# Recognizing a Basic Surface on Heat Shock Protein 15

A surface rich in arginine and lysine poses a problem of solvation. Its charges are already well served by water, and a partner must compensate for whatever hydration it strips away. The site considered here, on heat shock protein 15 from Gammaproteobacteria, combines such basic loops with helices bearing a tryptophan and a mixture of polar and aliphatic groups.

Target sequence: MNQSHDQAPQKVRLDKWLWAARFFKTRQIASEAINGGKVHLNGQRTKPGKEIKAGSQLRIHKGALEWDITVRVLATKRRPASEARCFYDETAESIERREKITEVQRLERSMSPRTDHGKPNKKQRRMIHRFTGKSN

The binder is a 69-residue miniprotein that meets this surface with two helices.

Starting sequence: MDKEALKKLIKDTEQELEDITEDFFDQIKEWVKSEKATEELLKEIVADFISQVTEVVKIFIRKLKKILQ

In silico complex, binder last:
């Protein structure tokens, strides 16, 4: 069950770790998030190639959700969700905030009406406009 | 057309697909040997692979479009 003692390096690139820990689907997306300021390392903006170590603190913003975590395992390979959850420790406050937001989103989704009534839909508007934006 | 940007895009995309594919088959091989091999875990591994490949293709198309414009 536990393979926590692989030959993990003492340092790992942040973009690779975020991918390995399943915060982002690909390293490219992780890199874009870091460059866009969605990931802070030890309270500060950083770069995708910045190396992290066990004990590094990360704040990860992903859509409406935010994680405050401490790196525990310097993983370099992407693992199933249950194993990946062991790569970091998340604060109780962070978990509670995320769960509240997730519950609100779930309720909004179950209560939201579909937009297939008589108003022009996105396809009709797109056809009328045909990407006629002035810039270009 | 920026041919150097296109060459870099192709190389980067190829490399990421190779890495994703290698990791996928490493997970499949581990799953086959694991005492904890469940159908749910296999579905997660496969779904994750498909999701990653799909995203790489979408990014490739987005970047290719920028280069061609």
């Amino acid at each position: 069950m536990n393979q926590s003692h692989d030959q993990a390096p003492q340092k790992v690139r942040l973009d690779k770790w975020l991918w390995a820990a399943r915060f982002f689907k690909t390293r490219q997306i992780a890199s874009e998030a870091i460059n866009g300021g969605k990931v802070h390392l030890n309270g500060q903006r950083t770069k995708p190639g910045k190396e992290i170590k066990a004990g590094s603190q990360l704040r990860i913003h992903k859509g409406a959700l935010e994680w405050d975590i401490t790196v525990r395992v310097l993983a370099t390979k992407r693992r199933p969700a249950s194993e990946a959850r062991c790569f970091y420790d998340e604060t109780a406050e962070s978990i509670e905030r995320r769960e509240k937001i997730t519950e609100v989103q779930r309720l909004e989704r179950s209560m939201s009406p579909r937009t297939d009534h008589g108003k022009p839909n996105k396809k009709q508007r797109r056809m009328i406009h045909r990407f006629t934006g002035k810039s270009n | 057309m920026d041919k150097e940007a296109l060459k870099k895009l192709i190389k980067d995309t190829e490399q990421e697909l190779e890495d994703i594919t290698e990791d996928f088959f490493d997970q499949i091989k581990e799953w086959v040997k694991s005492e904890k091999a469940t159908e749910e875990l296999l579905k997660e591994i496969v779904a994750d692979f498909i999701s990653q490949v799909t995203e790489v293709v979408k990014i490739f198309i987005r970047k290719l479009k920028k280069i061609l414009q």

All structures and binding effects described here are computed, and none has been measured. Each design is compared with its parent, the best sequence up to that point.

## Helix 2 and the target face

The substitution I59V can be called neutral for predicted binding. In the parent, binder I59 rests against target Q28 and I29. Valine, one carbon smaller, touches only I29, and the hydrogen bond from binder K63 to target Q28 also disappears. These contacts seem to have some slack, but without a gain the parent stays.

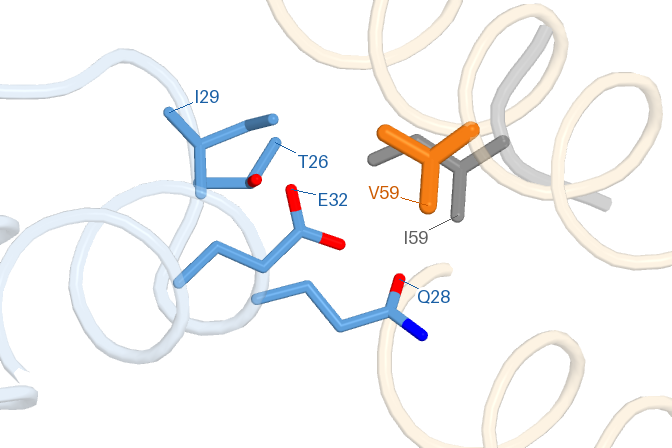
I59V beside target T26, Q28, I29 and E32, with the old side chain gray, the new one orange and target residues blue. Here and below, any dashes link polar atoms that lie close in one sampled model; a bond that most other predictions lack is treated as absent in the text.

Predicted binding after D48I is far weaker. Binder D48 forms salt bridges with target R22 and R78, linking separate loops. Isoleucine offers these arginines neither charge nor hydrogen bonding, a likely reason why the design has no reliable modelled placement on the target.

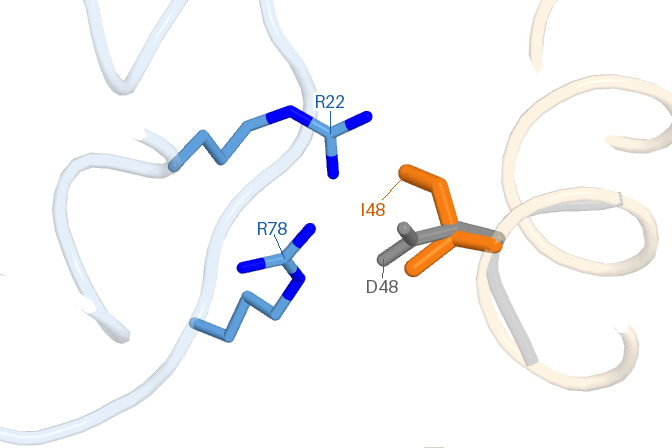
D48I laid onto the parent's pose, with target R22 and R78.

Under Q52N, the computed affinity falls steeply. Binder Q52 hydrogen-bonds to target W19 and lies against R78. Asparagine keeps the amide on a shorter stem, so reach may be the difficulty, although the resulting complex is too uncertain to show which contacts survive.

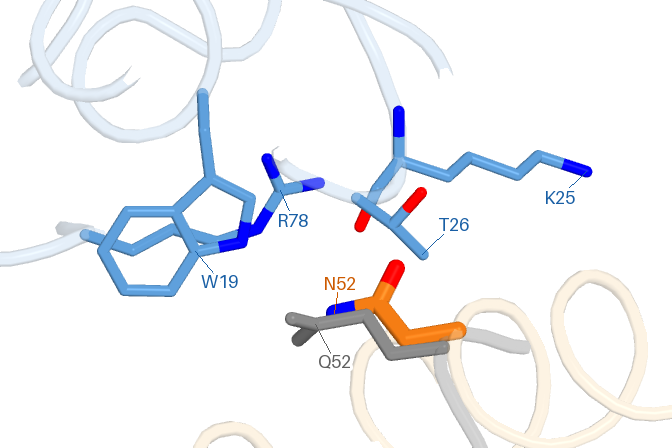
Q52N with target W19, K25, T26 and R78.

## Acidic side chains on both helices

For E16T, predicted binding is much lower. On helix 1, binder E16 touches target T26 and hydrogen-bonds to Q28 and the backbone of R27. Threonine retains only the T26 contact, and binder K63 loses its bond to target Q28. A short, branched alcohol appears to be a poor stand-in for the carboxylate.

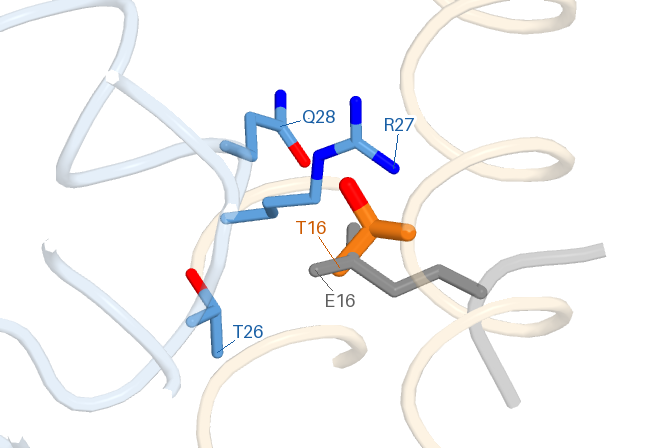
E16T with target T26, R27 and Q28.

Examined in silico, D48F looks like a severe downgrade. The binder gives up the carboxylate that pairs with target R22 and R78, and no dependable bound arrangement emerges. Aromatic rings can stack against arginine, but nothing suggests that stacking replaces the salt bridges here.

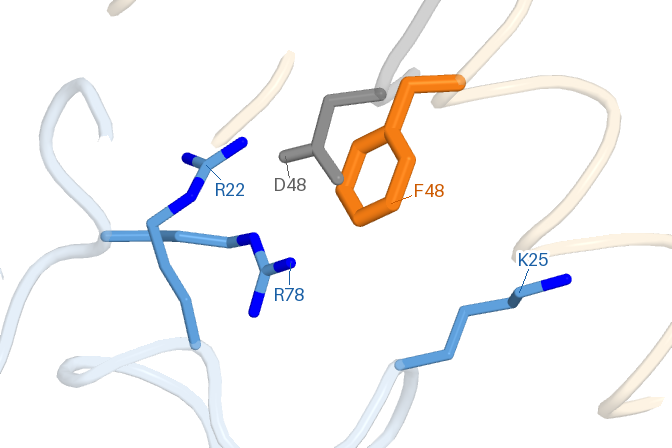
D48F with target R22, K25 and R78.

Following E44Y, the target is expected to be bound less well than by the parent. Binder E44, on helix 2, forms a salt bridge with target R22, lies against P80 and hydrogen-bonds to the A81 backbone. Tyrosine still touches P80, and it both contacts and hydrogen-bonds to R22. This apparently does not repay the loss of the ion pair and the backbone bond.

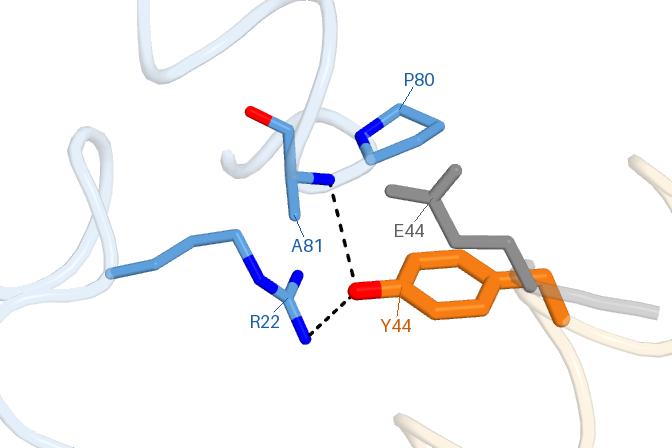
E44Y with target R22, P80 and A81.

D23F counts as a loss for predicted binding. Binder D23, on helix 1, sits against target W19, whereas phenylalanine settles against R78 and R79. Binder D19 takes up contact with the tryptophan, but binder Q27, L41 and I59 lose interactions with the target's R78 backbone, P80 and I29, respectively. Such scattered losses suggest that the large ring disturbs the seating of both helices.

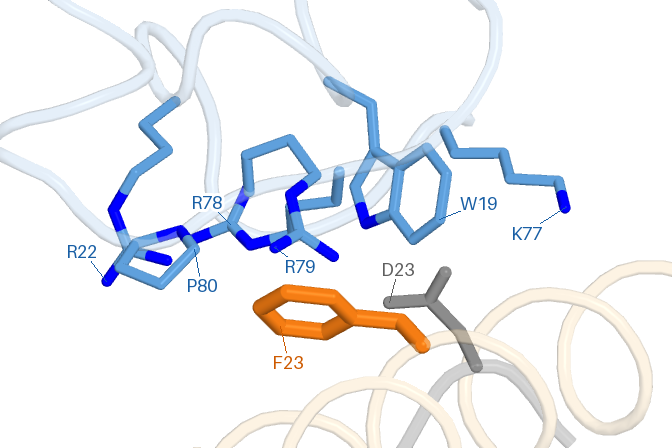
D23F with target W19, R22, K77, R78, R79 and P80.

Modelled binding after E16L is weaker. Leucine touches target Q28 but cannot reproduce the glutamate's hydrogen bonds to that residue or to the R27 backbone. Contact with target T26 goes too, as does the bond from binder K63 to target Q28. Nonpolar contact seems insufficient in this polar niche.

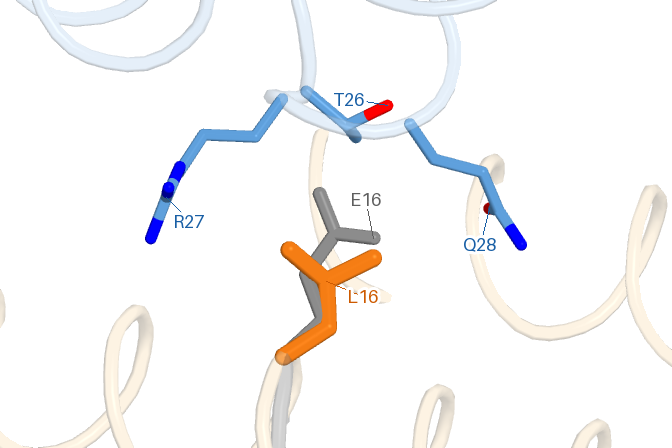
E16L with target T26, R27 and Q28, the parent laid onto the new pose.

Under E16N, the predicted affinity declines. Asparagine keeps a hydrogen bond to target Q28 but misses T26 and the R27 backbone. Binder D19 gains a salt bridge with target R27 and binder D23 meets target R78, while binder L41 and K63 lose their links to target P80 and Q28. A neutral amide appears to do only part of the carboxylate's work.

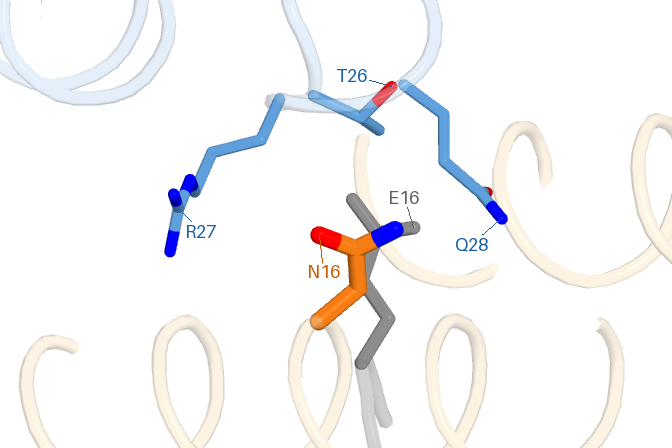
E16N with target T26, R27 and Q28.

## The target's arginine-bearing loops

For E44I, computed binding is far lower. Isoleucine makes no lasting contact with the target, abandoning R22, P80 and the A81 backbone. A new salt bridge between binder D19 and target R27 does not compensate. The milder penalty for tyrosine, which still engages target R22 and P80, suggests that even partial contact here has value.

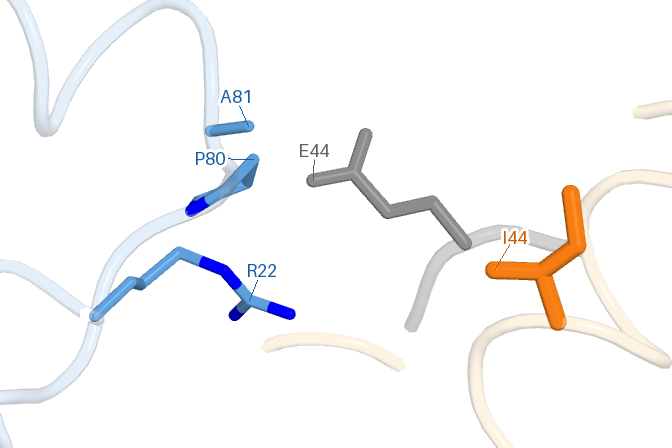
E44I with target R22, P80 and A81.

In the calculations, D48Q looks like a major step down. Glutamine could in principle hydrogen-bond to target R22 and R78, yet the design finds no trustworthy docking geometry. Polarity alone seems unable to replace the aspartate's salt bridges, although this substitution alters length as well as charge.

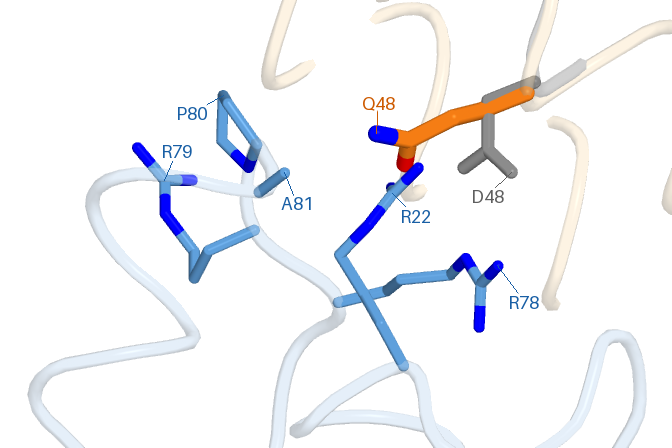
D48Q laid onto the parent's pose, with target R22, R78, R79, P80 and A81.

Following E30D, the target is predicted to be held more tightly than by the parent. This helix 1 position forms a salt bridge with target R79 both before and after, so the contacts do not explain the gain. The shorter side chain may sacrifice less freedom on pairing. E30D is carried forward into the new parent.

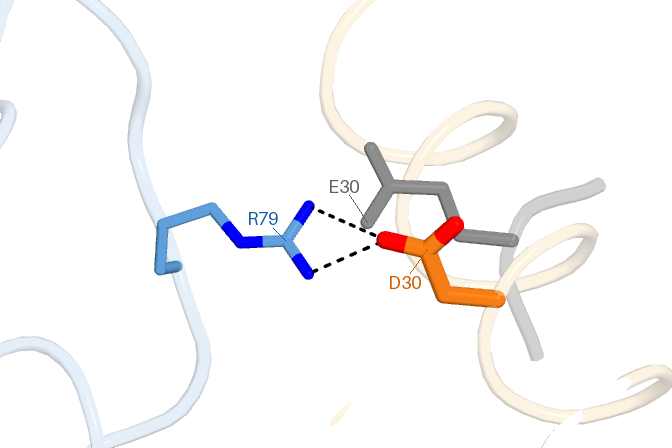
E30D with target R79.

## Around the target's W19 and Q28

I20L is best described as a setback for predicted binding. Binder I20, on helix 1, only grazes target W19. Leucine makes fuller contact, and binder Q52 gains a hydrogen bond to the target's K25 backbone. However, binder E16 loses its packing against target R27 and its bonds to the side chain and backbone of Q28. Closer packing at one spot may cost polar complementarity at another.

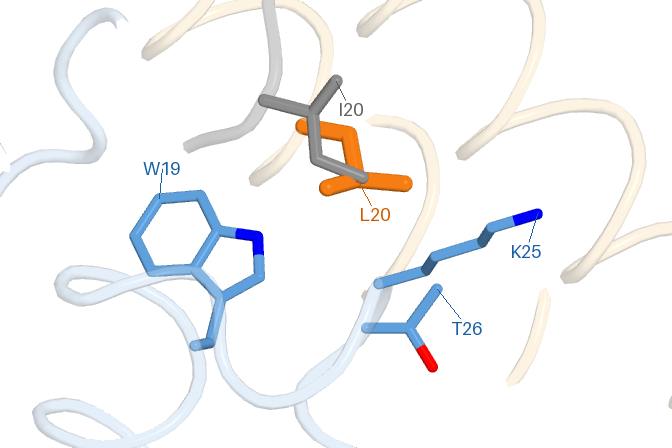
I20L with target W19, K25 and T26.

Binding after E16D is predicted to be stronger. Aspartate keeps the hydrogen bonds to the target's R27 backbone and Q28 side chain, gives up the Q28 backbone bond, and leans on Q28 instead of T26 and R27. Binder D12, D19 and E55 gain contacts with target Q28, W19 and K25, respectively, while binder V56 leaves target T26.

Unlike threonine, leucine and asparagine, aspartate preserves the carboxylate, and its shorter reach plausibly lets neighbouring residues settle closer. E16D joins E30D in the parent.

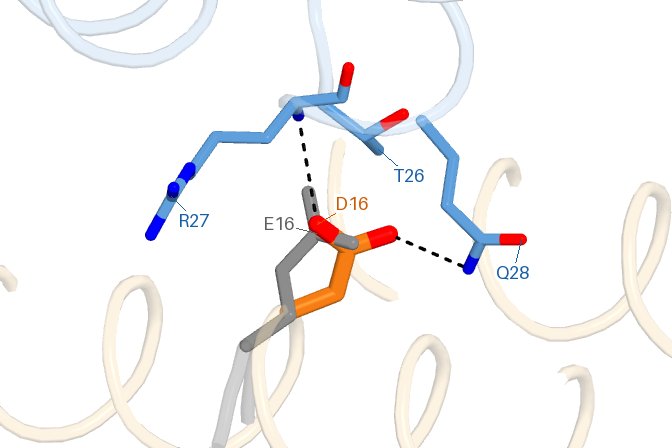
E16D with target T26, R27 and Q28.

## Helix 2 beside the target's R78

Under Q52E, the modelled affinity drops sharply. Glutamate forms a salt bridge with target R78 and touches K25, but the hydrogen bond to W19 is gone. Among other shifts, binder Q27 loses its bond to the target's R78 backbone, and binder D23 trades packing against target K77 for R78. Together with Q52N, this suggests that the position needs both the amide and the length of glutamine.

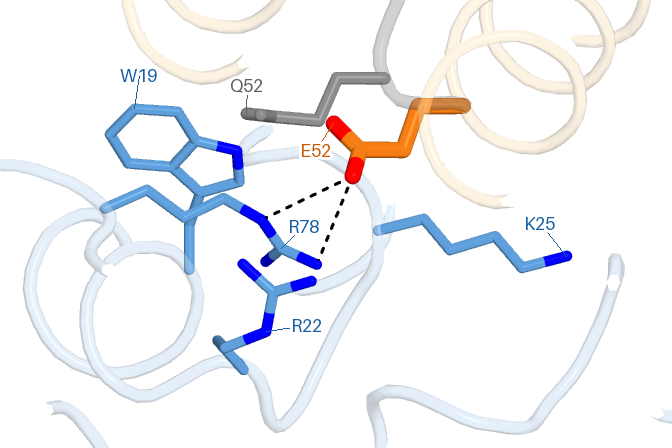
Q52E with target W19, R22, K25 and R78.

For D48S, expected binding is much lower. Serine only brushes target R22 and R78, with which aspartate forms salt bridges. Since small, bulky, polar and nonpolar replacements all fare badly, the missing carboxylate is the simplest shared explanation.

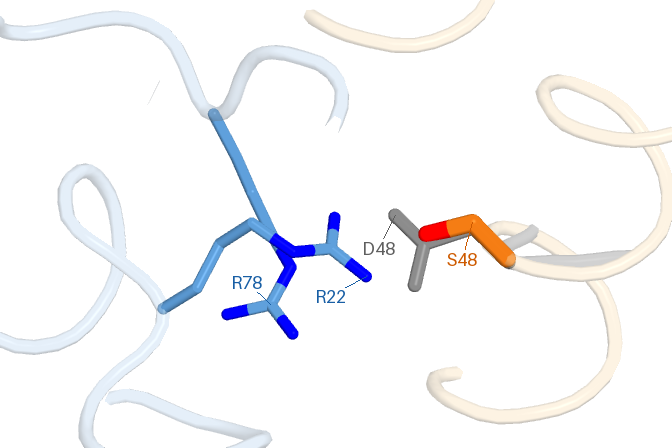
D48S with target R22 and R78, the parent laid onto the new pose.

## Packing along helix 1

Checked computationally, D12Q looks like an even trade. Either side chain rests against target Q28, so charge seems unimportant at this binder position. Binder D16 loses its hydrogen bond to the target's R27 backbone without evident cost, a caution against crediting that bond alone for the preferences at position 16. The parent is retained.

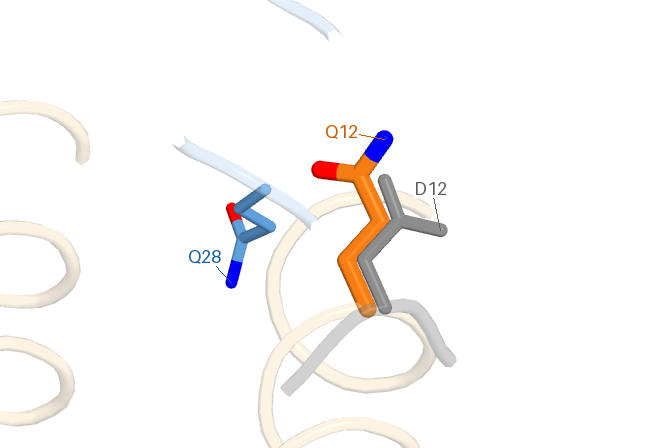
D12Q with target Q28.

Following D23V, the target is predicted to be bound about as well as by the parent. Valine keeps contact with target W19 and K77 and exchanges a hydrogen bond to the R78 backbone for packing against that residue, while binder I59 parts from target T26. Set beside D23F, this suggests that size matters more here than charge. The substitution is not carried forward.

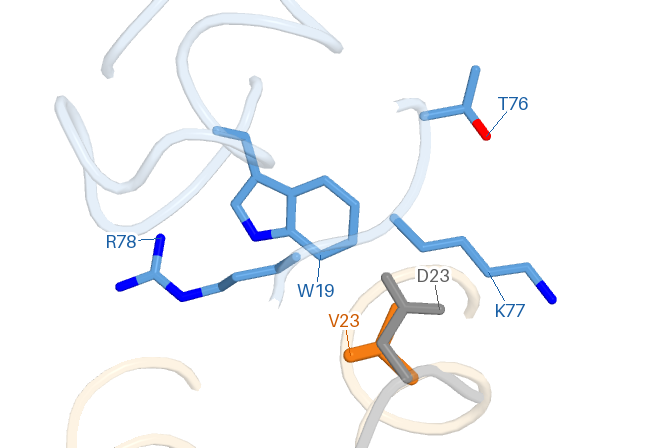
D23V with target W19, T76, K77 and R78.

## The interface as a whole

The best design of the series is E16D+E30D, whose predicted binding is far better than that of the starting sequence.

Final sequence: MDKEALKKLIKDTEQDLEDITEDFFDQIKDWVKSEKATEELLKEIVADFISQVTEVVKIFIRKLKKILQ

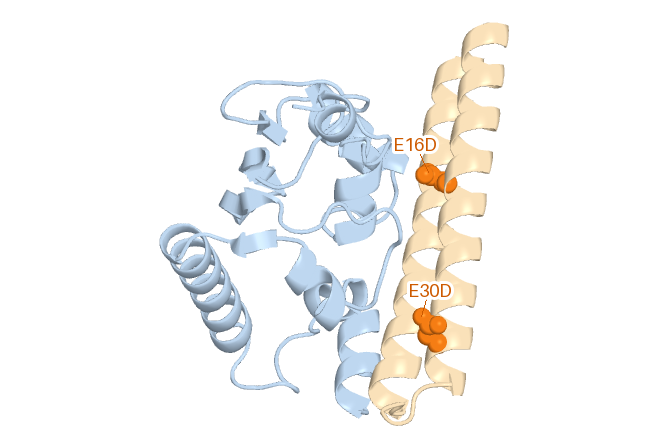
The whole E16D+E30D complex, with the target pale blue, the binder pale orange and the substituted side chains as orange spheres.

The predictions favor precisely placed carboxylates. On binder helix 2, these are D48, between target R22 and R78, and E44, against target R22 and the A81 backbone. On helix 1, aspartate is preferred to glutamate both at position 16, facing target R27 and Q28, and at position 30, facing target R79. Among these acids, binder position 52 is best left a neutral glutamine that can reach target W19.

Some packing positions are more forgiving in the models: the binder accepts glutamine at 12 and valine at 23 or 59, though without gain. The changes to avoid are neutral replacements at 16, 44 and 48, a shorter or acidic side chain at 52, and substitutions such as phenylalanine at 23 or leucine at 20, which add local packing while displacing hydrogen bonds nearby.